Student: What surface of the target does the binder cover?

Tutor: A mostly helical patch of a DUF3368 domain-containing protein from Nostoc, where hydrophobic side chains lie among lysines, arginines and a few loop aspartates. Every structure and outcome here is a computed prediction, untested by experiment.

Student: The target sequence is MQIVLNSSPLIFLAKLSYLNQFIEYPDDFYIPQSVAEEISAKSDPASQTIQTLINTGKLQVRTSSLKTLLNSLNQRLGKGESEAIALGIELNADYILLDDSTARREAKRLGLSIKGTLAVIKKL

The starting binder, our first baseline, is QLLTREEIRLVAEYFEEMLRSLSGDERAEYERLLAEKDEDPEEFYQYPLELFHKYMGKDDSPEMIRAQKLFARLSVLMANGEFDSEEANAIFQ

Predicted complex (target, then binder):
């Protein structure tokens, strides 16, 4: 499957030591460029785990070109959430990993499939 | 697989601390999702898990990380209907 992750669930899974187990599934994992930039600005252990996965290609960094959609979404959502939704559309992602309730509702309104951190932990 | 009484007590203490930190908007959203819990338990339990991460996740101590893991475990069990005790249910009321 193709899966897009926003920063909140990515950081949470890394902090609780679930992220390495999750990315061993035979899926393609994508993160927005803005999420990668957020991670690169931090030095805590969770951010270091995520940076290693980016550097080894297990987390694939992408930039969305859907500027009109991004501008509309950014009026209600954070930059990472907006880019995750836009990438989900561009990549025809099987689901988007989002925890924020407003972001989850907006993705559902757009007809997108979404999951949260709870759903990942249930799978593991 | 199930949490012990002491583990439930620990989680309950941190959850109450988290509840005291919520904004008015966050408290309203929590109550809205709680009212619909029976119709969509996964959507309900996802929200207090996100709030716990937001307010308690800044503390990287081993004790807090353990508390977050315990709360994540409890949330999964409750969402699946696999853990039904009065102590556990009281946490989310």
């Amino acid at each position: 499957m193709q899966i897009v992750l926003n920063s909140s669930p990515l950081i949470f899974l890394a902090k609780l030591s679930y992220l390495n187990q999750f990315i061993e599934y035979p899926d393609d994992f994508y993160i927005p460029q803005s999420v990668a930039e957020e991670i690169s600005a931090k030095s805590d252990p969770a951010s270091q785990t995520i940076q290693t996965l980016i550097n080894t290609g297990k987390l694939q960094v992408r930039t969305s070109s859907l500027k009109t959609l991004l501008n509309s979404l950014n009026q209600r959502l954070g930059k990472g959430e907006s880019e995750a939704i836009a990438l989900g559309i561009e990549l025809n992602a099987d689901y988007i990993l989002l925890d924020d309730s407003t972001a989850r509702r907006e993705a559902k309104r757009l007809g997108l499939s979404i999951k949260g951190t709870l759903a990942v932990i249930k799978k593991l | 697989q199930l949490l012990t009484r002491e583990e439930i007590r620990l989680v309950a203490e941190y959850f109450e601390e988290m509840l005291r930190s919520l904004s008015g908007d966050e408290r309203a959203e929590y109550e809205r999702l709680l009212a619909e819990k029976d119709e969509d338990p996964e959507e309900f339990y996802q929200y207090p898990l996100e709030l716990f991460h937001k307010y308690m996740g800044k503390d990287d101590s081993p004790e807090m990380i353990r508390a977050q893991k315990l709360f994540a475990r409890l949330s999964v069990l409750m969402a699946n209907g696999e853990f039904d005790s009065e102590e556990a249910n009281a946490i989310f009321q």

What happens with binder Glu29 to Tyr and Asn80 to Tyr?

Tutor: The pair scores far below the baseline, so we keep the start. On the binder's second helix, Tyr29 touches target Ser101 and hydrogen-bonds to Arg105, but gives up glutamate's salt bridge to that arginine. On the fourth, Tyr80 rests against target Lys122 without asparagine's hydrogen bond. Either loss could matter.

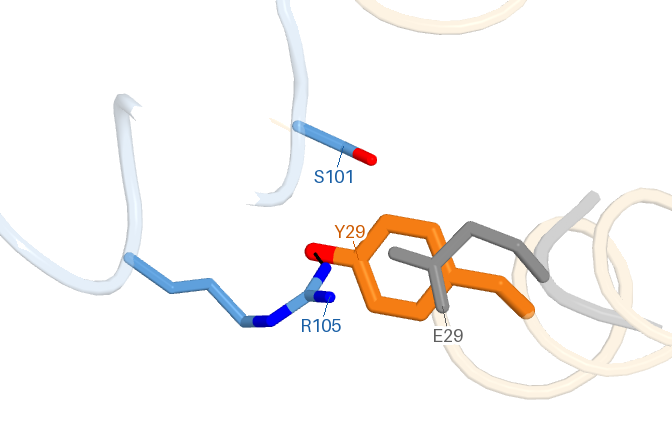
Binder Glu29 to Tyr near target Ser101 and Arg105, with the old side chain gray, the new one orange and target residues blue. Dashes in these pictures mark polar contacts in a single prediction; the description keeps to bonds found in a majority of the models.

Student: What about Leu19 to Lys with Gln68 to Met?

Tutor: This comes out ahead in the prediction and becomes the baseline. Position 19, on the first helix, has no stable target contact either way. On the fourth, Gln68 lay against target Leu16, whereas Met68 meets Phe12. A flexible, nonpolar side chain plausibly suits that ring, though Lys19 may contribute. Binder Asp60 loses its salt bridge to target Lys15.

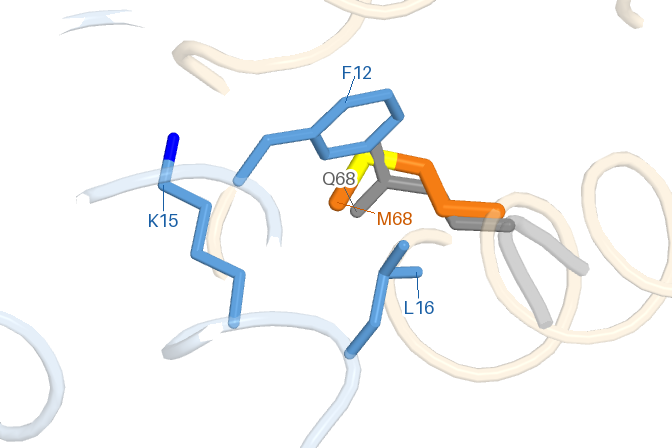
Binder Gln68 to Met beside target Phe12, Lys15 and Leu16.

Student: And Glu43 to Arg with Glu50 to Lys, both on the third helix?

Tutor: They are predicted to impair binding. Glu43 formed salt bridges with target Arg104 and Lys108; Arg43 loses both and brings positive charge near Arg105. Lys50 turns a like-charge encounter with target Asp100 into a salt bridge, which apparently cannot compensate.

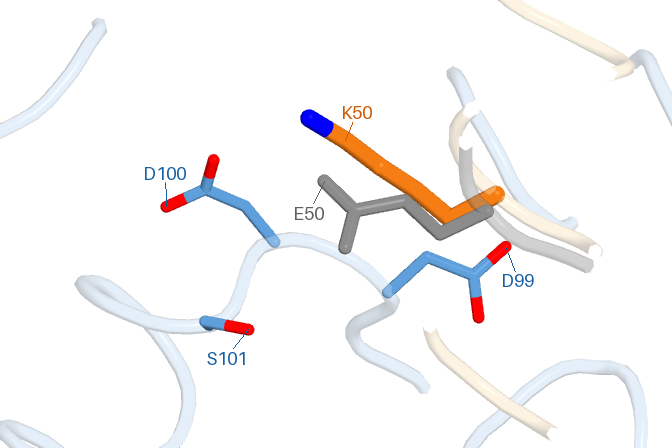
Binder Glu50 to Lys near target Asp99, Asp100 and Ser101.

Student: Suppose we take Met68 to Tyr and Asn80 to Ala.

Tutor: The design falls far behind in the prediction. Tyr68 reaches both target Phe12 and Leu16, while Ala80 loses the hydrogen bond to Lys122. The missing bond may be responsible, or the rigid ring may fit less well than methionine.

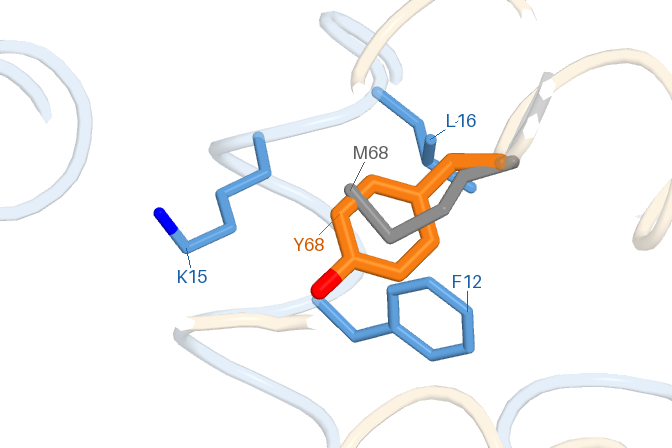
Binder Met68 to Tyr beside target Phe12, Lys15 and Leu16.

Student: How do Glu42 to Leu and Glu43 to Arg fare?

Tutor: Far below the baseline. Leu42 exchanges a salt bridge with target Lys122 for nonpolar contact with Leu118 and Ala119, and Arg43 finds no lasting partner. Stripping neighbouring acids from the third helix probably leaves this basic surface poorly matched.

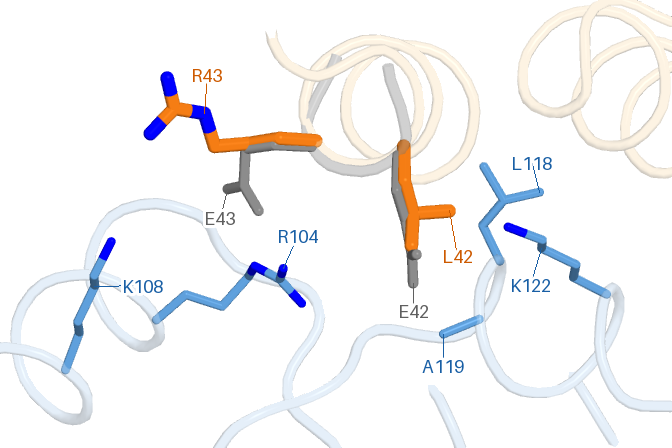
Binder Glu42 to Leu and Glu43 to Arg near target Arg104, Lys108, Leu118 and Lys122.

Student: What of Glu29 to Ser with Glu43 to Ile?

Tutor: Predicted binding is greatly impaired. Neither new residue holds on to the target, so the salt bridges to its Arg105, Arg104 and Lys108 disappear. No positive charge is added, suggesting that losing attraction is costly even without repulsion.

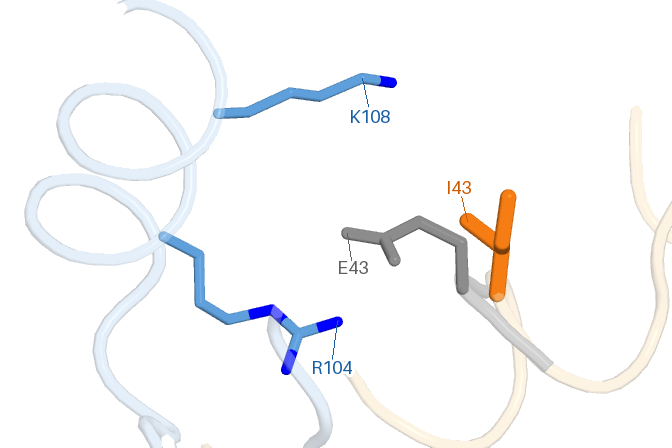
Binder Glu43 to Ile near target Arg104 and Lys108.

Student: And Glu43 to Met with His53 to Arg?

Tutor: This step scores far below the baseline. Met43 only grazes target Lys108, with no charge to pair with it. Further along the third helix, His53 sat against target Ser8 and Phe12; Arg53 keeps Phe12 and forms a salt bridge with Asp99. That new bridge does not rescue the design.

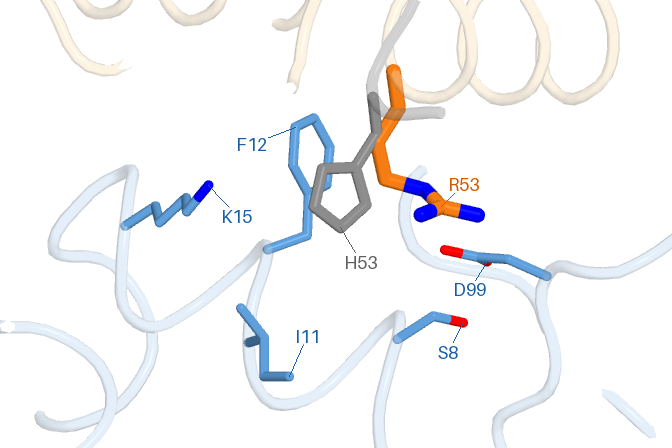
Binder His53 to Arg among target Ser8, Phe12, Lys15 and Asp99.

Student: What follows from Glu50 to Asp and Ile65 to Met?

Tutor: The prediction is about level, and the baseline stays. Asp50 still touches target Asp99, with its negative charge now near both Asp99 and Asp100. Met65 leans on target Lys15, which isoleucine only brushed. The effects may be small, or may cancel.

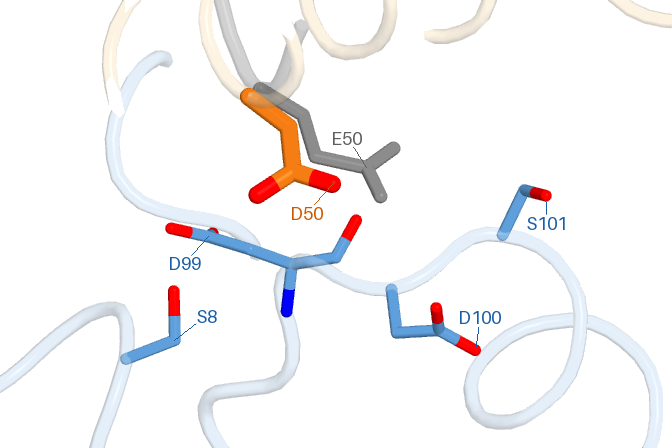
Binder Glu50 to Asp near target Ser8, Asp99 and Asp100.

Student: How about Glu29 to Asp and Glu42 to Asp?

Tutor: Predicted binding hardly changes. Asp42 keeps the salt bridge to target Lys122, while Asp29 loses its bridge to Arg105 and only skims that residue and Ser101. That particular bridge seems dispensable, at least while the negative charge remains.

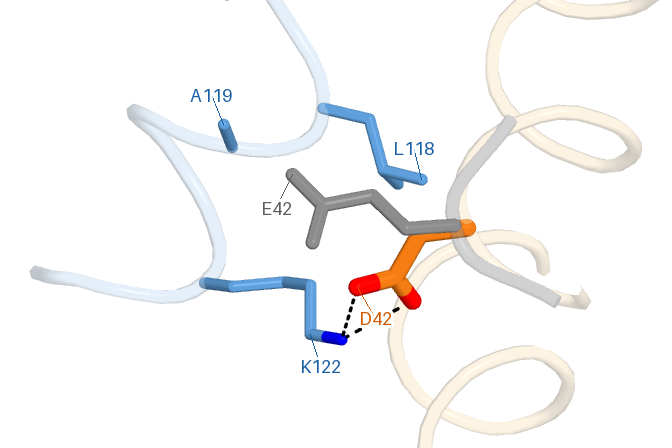
Binder Glu42 to Asp beside target Leu118, Ala119 and Lys122.

Student: And Tyr45 to His with His53 to Gly?

Tutor: They come out behind in the prediction. Either residue at 45 just grazes target Leu118. Gly53 gives up target Ser8 and most of the contact with Phe12. Glycine also tends to destabilize helices, so position 53 is the likelier cause.

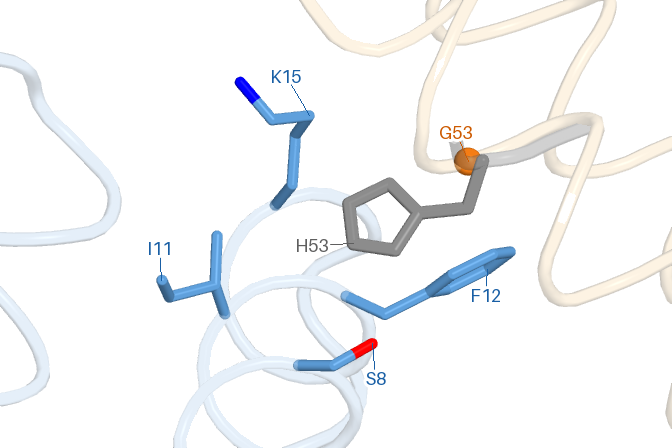
Binder His53 to Gly near target Ser8, Ile11, Phe12 and Lys15.

Student: What do Glu42 to Lys and Glu43 to Gln do?

Tutor: They score far below the baseline. Lys42 faces target Lys122 with like charge in place of a salt bridge. Gln43 has roughly glutamate's shape, yet loses both bridges and only brushes target Lys108. This points to charge as the useful feature here.

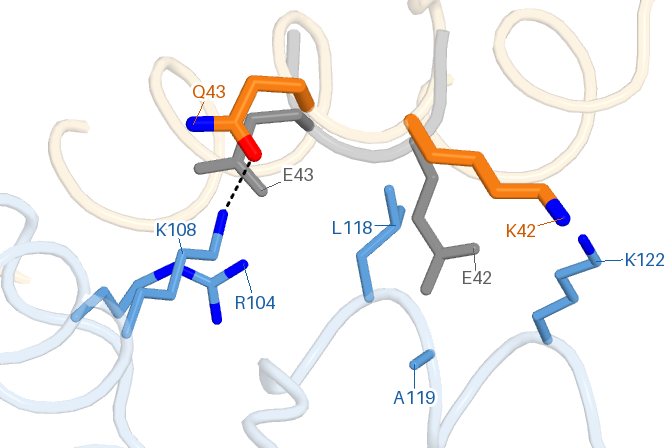
Binder Glu42 to Lys and Glu43 to Gln near target Arg104, Lys108 and Lys122.

Student: What about His53 to Glu with Lys69 to Tyr?

Tutor: The prediction puts them far behind. Glu53 keeps target Phe12 and gains a salt bridge to Lys15, but leaves Ser8. On the fourth helix, Tyr69 touches target Tyr18, whereas lysine lay along Leu16. Perhaps the original fits matter more than the new pairing; the contacts cannot settle it.

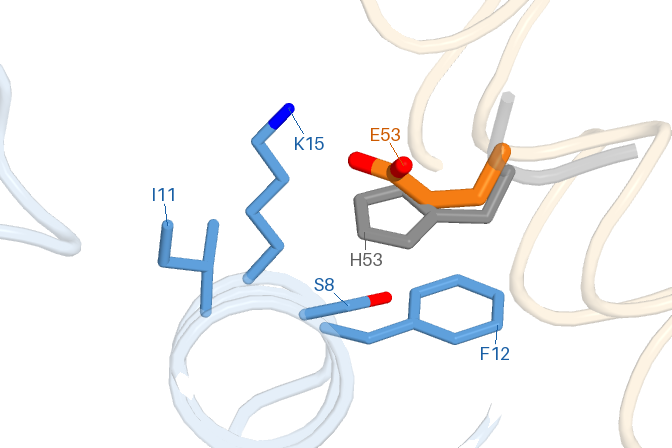
Binder His53 to Glu near target Ser8, Phe12 and Lys15.

Student: Suppose Gln46 goes to Val and Asp60 to Trp.

Tutor: A large impairment of binding is predicted. Gln46, on the third helix, hydrogen-bonded to target Asp99 and the backbone of Thr117 and Leu118. Valine's side chain cannot do that and merely touches Asp99 and Arg104. In a binder loop, Trp60 gains contact with target Phe12 and Lys15, but binder Glu42 loses its bridge to Lys122 and Gly57 its backbone bond to Lys15.

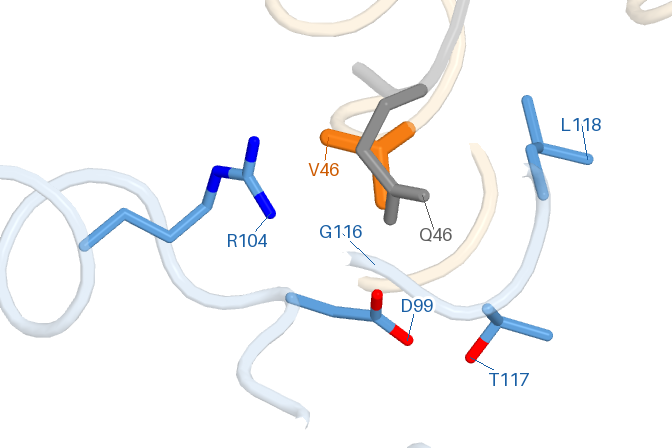
Binder Gln46 to Val among target Asp99, Arg104, Thr117 and Leu118.

Student: And Gln46 to Tyr with Glu50 to Arg?

Tutor: That scores far below the baseline too. Tyr46 keeps a hydrogen bond to target Asp99, and Arg50 gains a salt bridge to Asp100. As with valine, though, the bonds to the Thr117 and Leu118 backbone vanish, suggesting that glutamine's amide is hard to replace.

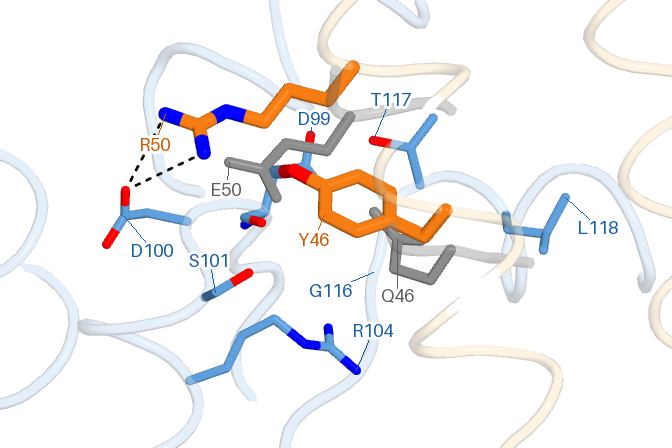
Binder Gln46 to Tyr and Glu50 to Arg near target Asp99, Asp100, Thr117 and Leu118.

Student: How do Glu50 to Tyr and Ser75 to Ala fare?

Tutor: They are predicted to improve binding, and both enter the baseline. Tyr50 lies against target Asp99 and Asp100, as glutamate did, but offers Asp100 a hydrogen bond instead of a like charge. Position 75, on the fourth helix, only skims target Leu118 either way, though alanine may steady the helix. Binder Glu29 also gains a hydrogen bond to target Ser101. Neither replacement can claim sole credit.

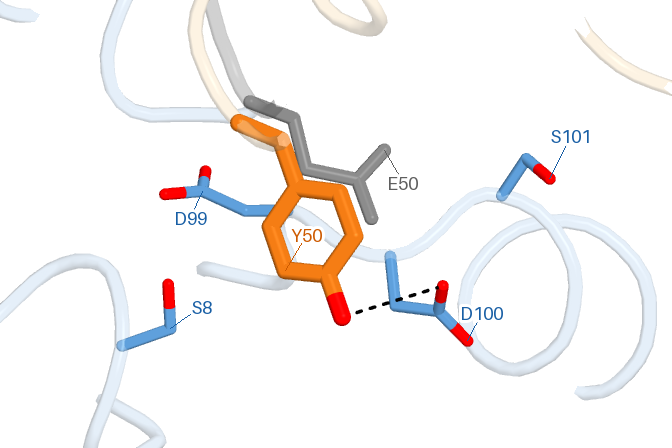
Binder Glu50 to Tyr near target Asp99, Asp100 and Ser101.

Student: What about Phe52 to Leu with Asn80 to Asp?

Tutor: They score about even with the new baseline and are left out. Position 52 stays clear of the target. Asp80 swaps the hydrogen bond to target Lys122 for a salt bridge, which seems to serve similarly.

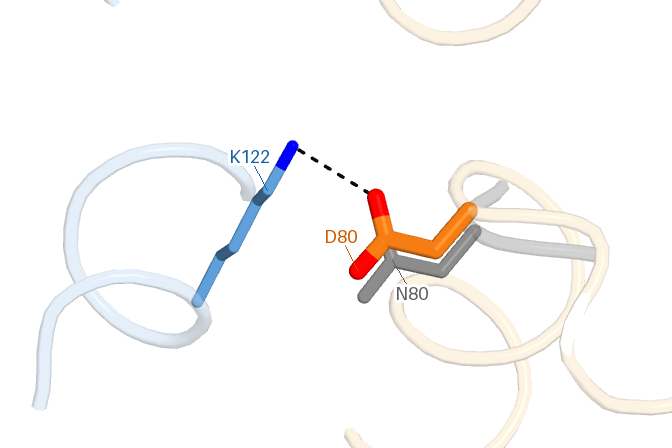
Binder Asn80 to Asp beside target Lys122.

Student: And Asn80 to Asp with Ser85 to Asp?

Tutor: Again the prediction barely moves. The bridge to target Lys122 reappears, and binder loop position 85 has no regular target contact before or after. Asparagine and aspartate look interchangeable at 80.

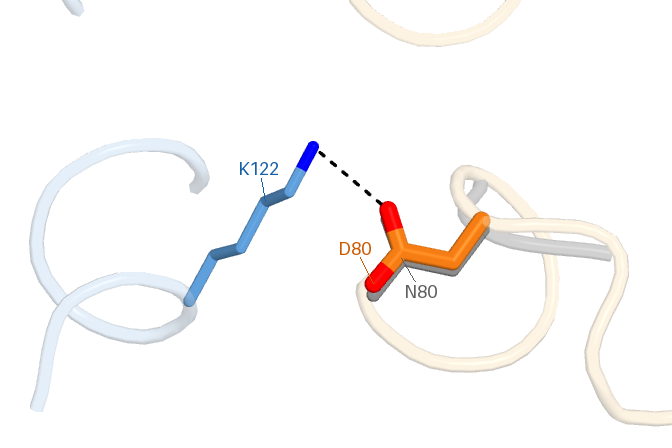
Binder Asn80 to Asp next to target Lys122.

Student: What happens with Arg32 to Lys and Leu49 to Phe?

Tutor: The pair comes out far behind in the prediction. On the second helix, position 32 remains a positive charge near target Arg105. On the third, Phe49 keeps leucine's contacts with target Phe12, Thr117 and Leu118, and adds Ile121. The contacts don't explain the drop, though the larger ring might crowd the site.

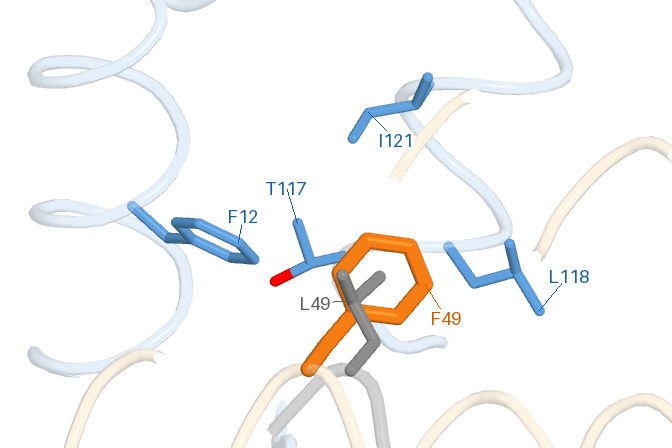
Binder Leu49 to Phe among target Phe12, Thr117, Leu118 and Ile121.

Student: And Ile8 to Leu with Tyr45 to Phe?

Tutor: Predicted binding is essentially unchanged, so the baseline stands. Binder position 8, on the first helix, does not engage the target, and Phe45 grazes target Leu118 as tyrosine did. The hydroxyl appears unnecessary.

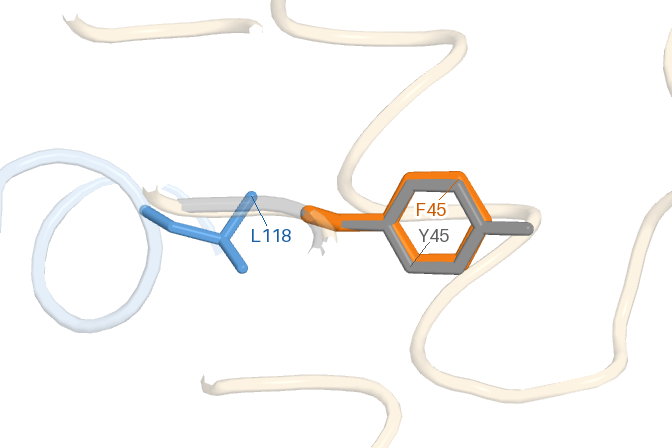
Binder Tyr45 to Phe near target Leu118.

Student: Which design is best overall?

Tutor: The one carrying Leu19 to Lys, Glu50 to Tyr, Gln68 to Met and Ser75 to Ala. It scores far above the start, and its interface is predicted with confidence.

Its sequence is QLLTREEIRLVAEYFEEMKRSLSGDERAEYERLLAEKDEDPEEFYQYPLYLFHKYMGKDDSPEMIRAMKLFARLAVLMANGEFDSEEANAIFQ

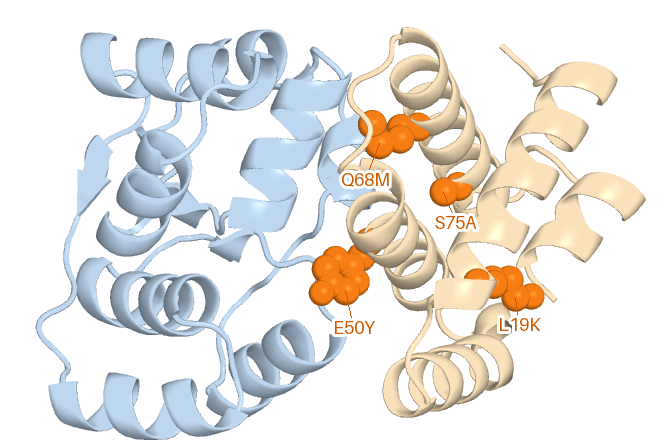
The final complex, with the target pale blue, the binder pale orange and side chains that differ from the start as orange spheres.

Student: So what does this target want from a binder?

Tutor: The predictions favor acids facing its basic residues: Glu43 for target Arg104 and Lys108, and Glu or Asp at 42 and 29, near Lys122 and Arg105. They favor Gln46 for bonding to the target backbone, Tyr50 against Asp99 and Asp100, and Asn or Asp at 80 for Lys122. Around target Phe12 they favor Leu49, His53 and Met68, while binder Lys69 covers Leu16 and Val76 covers Leu118 and Ile121.

Replacements came in pairs, so these preferences are inferences. The predictions advise against removing those acids, replacing Gln46 or His53, or putting large rings at 49, 68 or 80. An added salt bridge or contact seldom appears to repay the loss of an existing fit.